User: The target is Homeodomain phBC6A51-type domain-containing protein, from bacteria.

Target sequence: MEPKSGKLNRKMETAIVALLNQPTITLAAEDAGISETTLWRWLQRGDFAKAYREARKQAVNQAIAHIQRISGEAVDTLREVMNDGKKETARVTAARAILELTLKAYEIEDLEERLEALEERMRNNEHH

Starting antibody Fv, numbered sequentially along each chain: VH: QVQLVQSGAEVKKPGSSVKVSCKASGGSFRYSYISWVRQAPGQGLEWMGGIDVLDGEANYAQKFQGRVTITADESTSTAYMELSSLRSEDTAVYYCARLSFEYPPAPELLPMGFKIWGQGTTVTVSS VL: QSALTQPASVSASPGQSITISCTGTSSEFGDDNTISWYQQHPGKAPKLLIFDVSNRPSGVSHRFSGSKSGNTASLTISGLQAEDEADYYCASIDRDMFVVFGTGTKVTVL

Reply: All structures and binding effects here are computed predictions, not experimental findings.

User: After VH Y31->F and VH R98->A, how well does this binder bind?

Reply: Probably far less well. VH Y31 lies against target E30 and G33 through S35, while VH R98 forms a salt bridge with helical target E36. The variant has no reliable placement. Alanine cannot keep that bridge, a plausible cause, though the missing tyrosine hydroxyl may also matter.

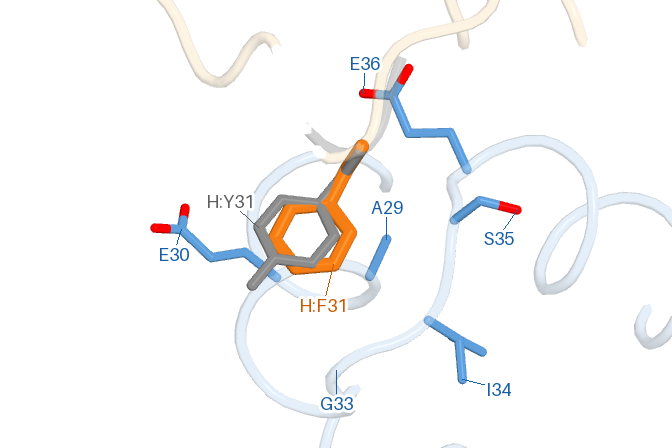
VH Y31->F is overlaid near target E30 and G33 through E36, with the old side chain gray, the new orange and the target blue. In every panel, a dashed line is a polar contact in that particular model; the discussion ignores those that don't recur across predictions.

User: Is the effect of VH D55->N, VH L99->R and VL R95->K on affinity enhancing, neutral or detrimental?

Reply: Strongly detrimental, by prediction. The binder shifts. VH N55 gains packing on target T37, but VL K95 loses arginine's backbone hydrogen bond to target R41 and only grazes R45. VH D52 and F101 lose target T37, and VL M97 loses target W40.

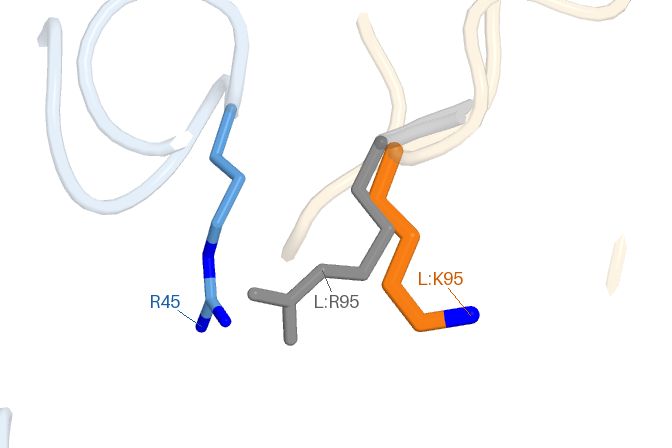
VL R95->K is shown beside target R45.

User: Do VH L54->I, VH F101->Y and VL D32->Y weaken the hold on the target?

Reply: Yes, the predicted hold is greatly reduced. VH L54 rests on target I34 and S35, and VH F101 nestles among target I25, E36, T37 and W40. An added hydroxyl might fit poorly there, but no dependable complex emerges to show it.

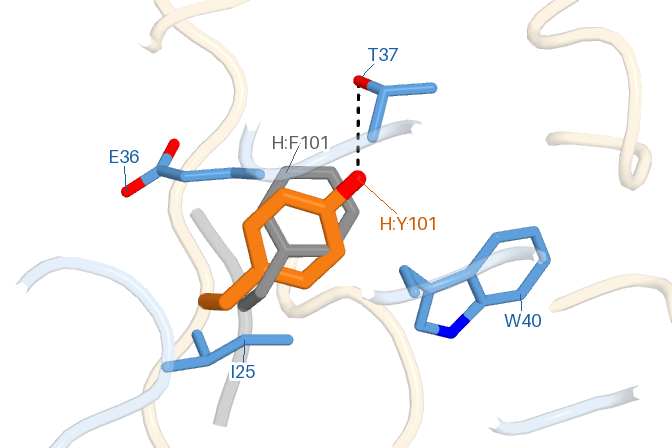
VH F101->Y is shown with target I25, E36, T37 and W40.

User: Is binding gained or reduced with VH S32->R and VH L54->G?

Reply: Sharply reduced in the prediction, with no trustworthy pose. Glycine removes the side chain covering target I34 and S35, while arginine may crowd the spot where VH S32 skims target E36.

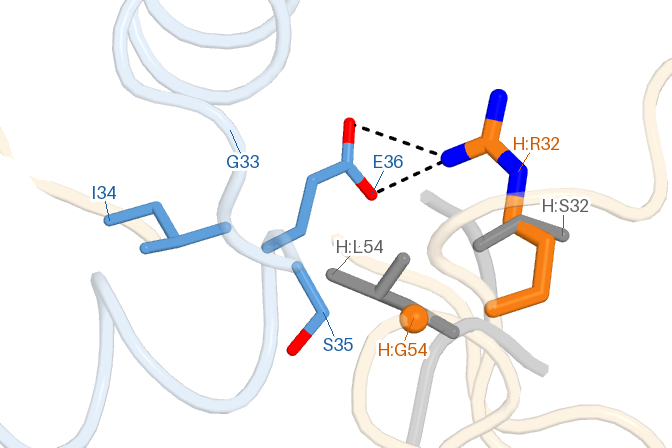
VH L54->G and S32->R are shown near target G33 through E36.

User: How well does it bind after VH Y103->R, VH P111->L and VL R95->M?

Reply: Probably better, and this becomes the working design. In CDR-H3, R103 keeps tyrosine's hydrogen bonds to the target backbone at L19 and Q22, gives up contact with P23 through I25, and adds a bond to target Y52. VL M95 retains the backbone bond to target R41 and now packs against W40, R41 and Q44, which plausibly suits a flexible, uncharged chain. VH L111 makes no stable contact here. No mutation can be credited alone.

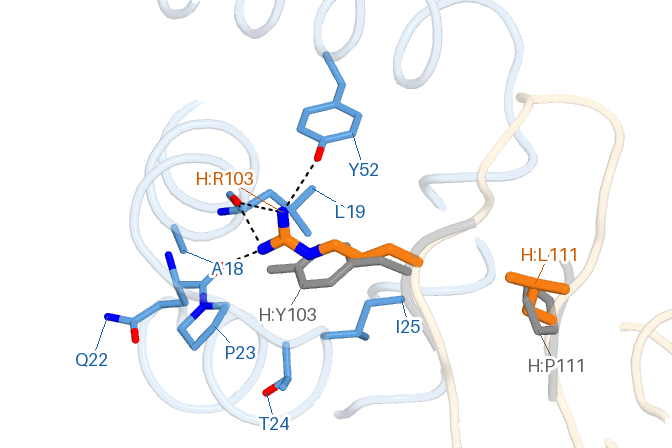
VH Y103->R and P111->L are shown with target L19, Q22 through I25, and Y52.

User: How would you classify VH Y33->T with VH L110->W?

Reply: About neutral for predicted affinity, so neither is kept. VH T33 hydrogen-bonds to target T37, where tyrosine packed, and VH W110 trades target W40 and Q44 for I25 and L43. VH D52 and F101 lose their contacts with target T37, perhaps cancelling any gain.

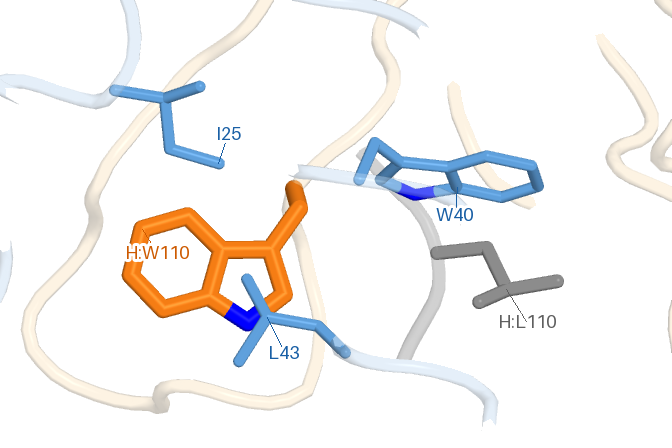
VH L110->W is shown with target I25, W40 and L43.

User: Do VH Y31->N, S32->R and Y33->K loosen the hold?

Reply: Yes, severely, by prediction, and the variant finds no convincing placement. CDR-H1 loses the rings that lie on the target's G33 to S35 loop and on T37, and polar replacements probably cannot supply that packing.

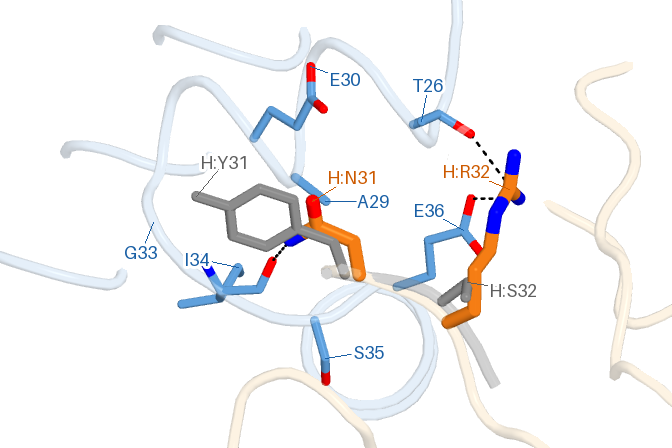
VH Y31->N and S32->R are shown near target E30 and G33 through E36.

User: Is binding gained or reduced with VH Y33->G, L54->I and L110->D?

Reply: Predicted binding is reduced. VH I54 still covers target I34 and S35, but VH Y31 loses both. VH G33 no longer reaches target T37, and VH D110 only brushes target W40, an aromatic surface likely to prefer leucine to a charge.

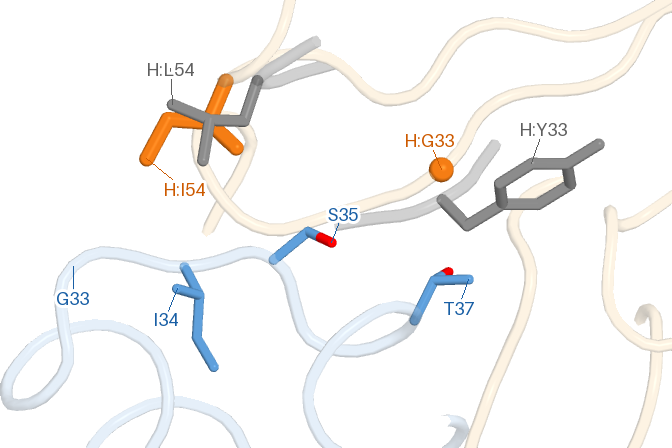
VH L54->I and Y33->G are shown with target G33, I34, S35 and T37.

User: How well does it bind after VH Y31->D and VL D96->E?

Reply: Probably much less well, with no credible pose. VL D96 hardly meets target R41, so suspicion falls on VH D31, which replaces a packing ring with a negative charge near target E30 and E36.

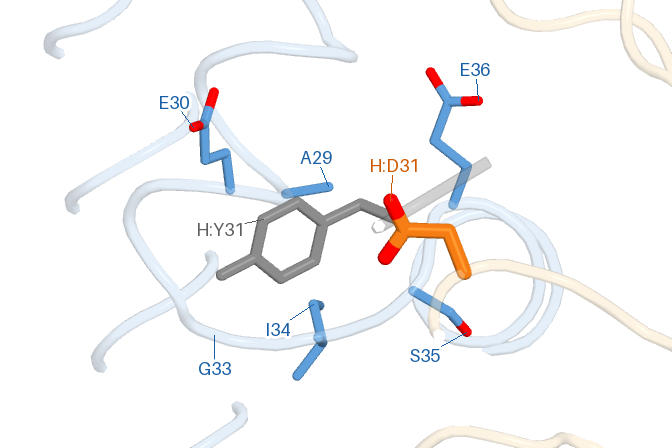
VH Y31->D is shown with target A29, E30 and G33 through E36.

User: Are VH F101->R, VL D94->F and VL M97->Q enhancing, neutral or detrimental?

Reply: Highly detrimental in the model, which cannot place the binder with confidence. VH F101 and VL M97 both press on target T37 and W40, and polar substitutes may undo that hydrophobic cover.

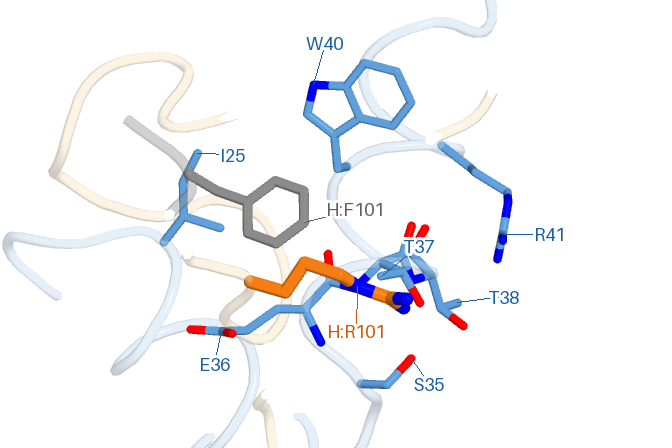
VH F101->R is overlaid near target I25, E36, T37 and W40.

User: Do VH S32->K, L99->R and L110->W reduce the hold?

Reply: Yes, the expected hold is far weaker, and the pose is unresolved. VH W110 was tolerated alongside T33, which points toward the other two mutations. Both put long, charged chains where the originals only skirt target E36, perhaps with too little room.

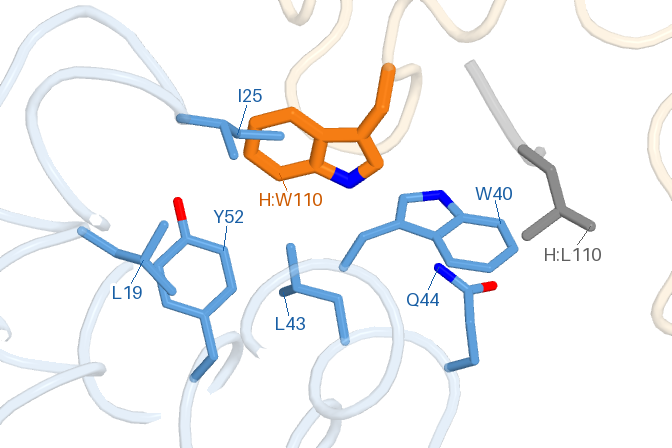
VH L110->W is overlaid near target I25, W40, L43 and Q44.

User: Is binding gained or reduced with VH L54->W and L99->N?

Reply: Heavily reduced, by prediction. Tryptophan may be too bulky against target I34 and S35, or VH L99 may support its own loop. With no reliable complex, the cause stays open.

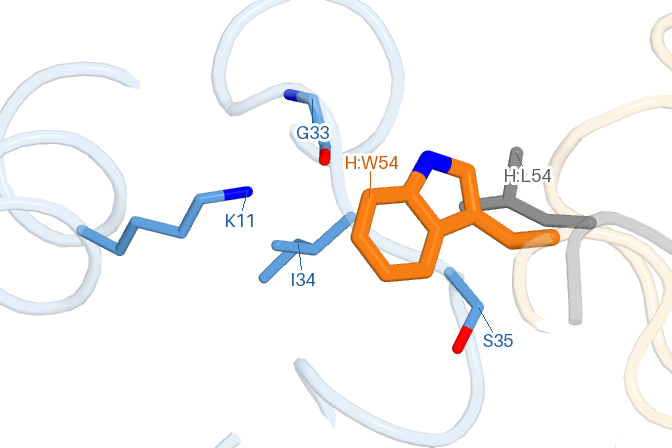
VH L54->W is shown with target K11, G33, I34 and S35.

User: How well does it bind after VH L54->Y, R98->E and F101->I?

Reply: Probably far less well. VH I101 keeps phenylalanine's partners, VH Y54 adds a hydrogen bond to the backbone of target G33, and VH L110 gains target L43. However, VH Y31 loses target G33 through S35, and the salt bridge to target E36 disappears. VH E98 would be expected to repel that glutamate.

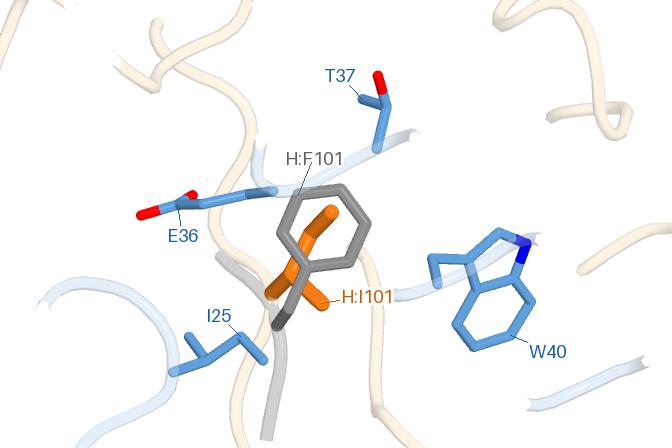
VH F101->I is shown with target I25, E36, T37 and W40.

User: How would you classify VH P107->G with VL T34->Y?

Reply: Enhancing, by prediction, and both join the working design. VL T34 has no lasting target contact, whereas tyrosine reaches target W40, giving it an aromatic partner. VH G107 gives up proline's packing on target R53 and just grazes R56. The new ring or a more flexible CDR-H3 could explain the gain.

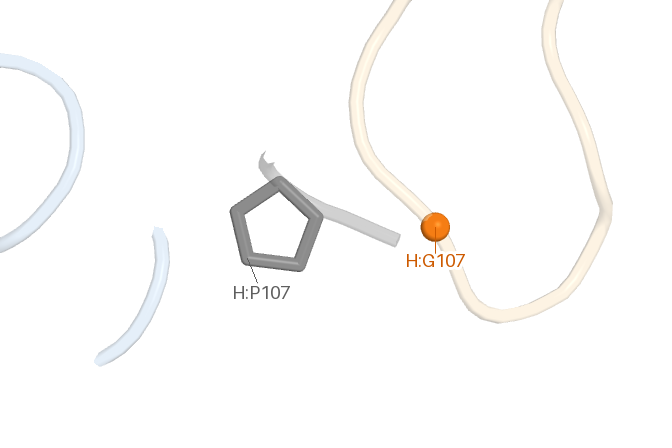
VH P107->G is shown with no target residue near enough to draw.

User: Do VH Y31->N and G107->M weaken the hold?

Reply: Yes, the predicted hold drops steeply, leaving no dependable pose. Asparagine probably cannot match the tyrosine's spread over target A29, E30, G33 and S35, and methionine may restrict CDR-H3. The working design stands.

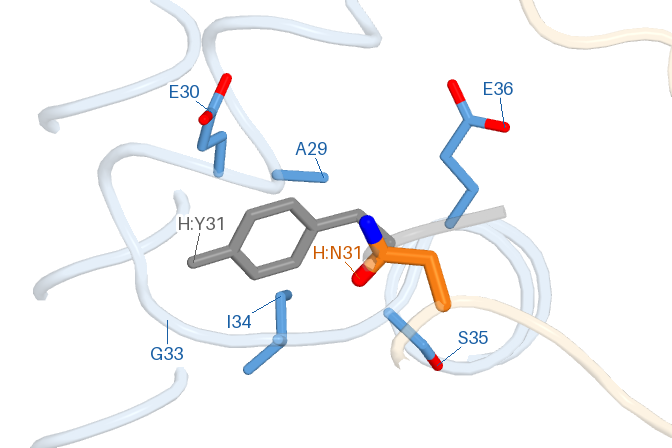
VH Y31->N is shown with target A29, E30 and G33 through E36.

User: Which design is best overall, and what does this target want?

Reply: The best carries VH Y103->R, P107->G and P111->L with VL T34->Y and R95->M. It is predicted to bind better than the start, with moderate confidence in its interface.

Final sequence: VH: QVQLVQSGAEVKKPGSSVKVSCKASGGSFRYSYISWVRQAPGQGLEWMGGIDVLDGEANYAQKFQGRVTITADESTSTAYMELSSLRSEDTAVYYCARLSFERPPAGELLLMGFKIWGQGTTVTVSS VL: QSALTQPASVSASPGQSITISCTGTSSEFGDDNYISWYQQHPGKAPKLLIFDVSNRPSGVSHRFSGSKSGNTASLTISGLQAEDEADYYCASIDMDMFVVFGTGTKVTVL

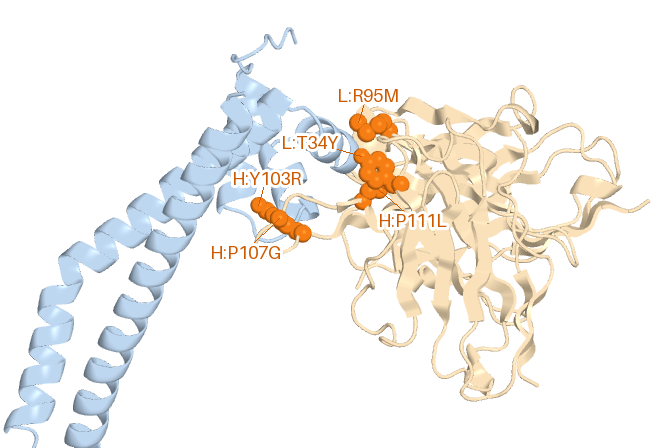
The final complex shows the target in pale blue, the binder in pale orange and the mutated side chains as orange spheres.

The predictions favor hydrophobic and aromatic cover around target W40, supplied by VH F101, L109 and L111 and VL Y34, M95 and M97. Along target G33 through T37, they favor VH Y31, Y33 and L54 for packing and VH D52 for hydrogen bonds. The polar anchors are VH R98 pairing with target E36, VH E108 pairing with target R53, and VH R103 bonding to target Y52 and the L19 and Q22 backbone.

They disfavor replacing VH Y31 or R98, putting long positive chains at VH 32 or 99, and bringing charge against target W40. Every step combines mutations, so these preferences for single positions remain inferences.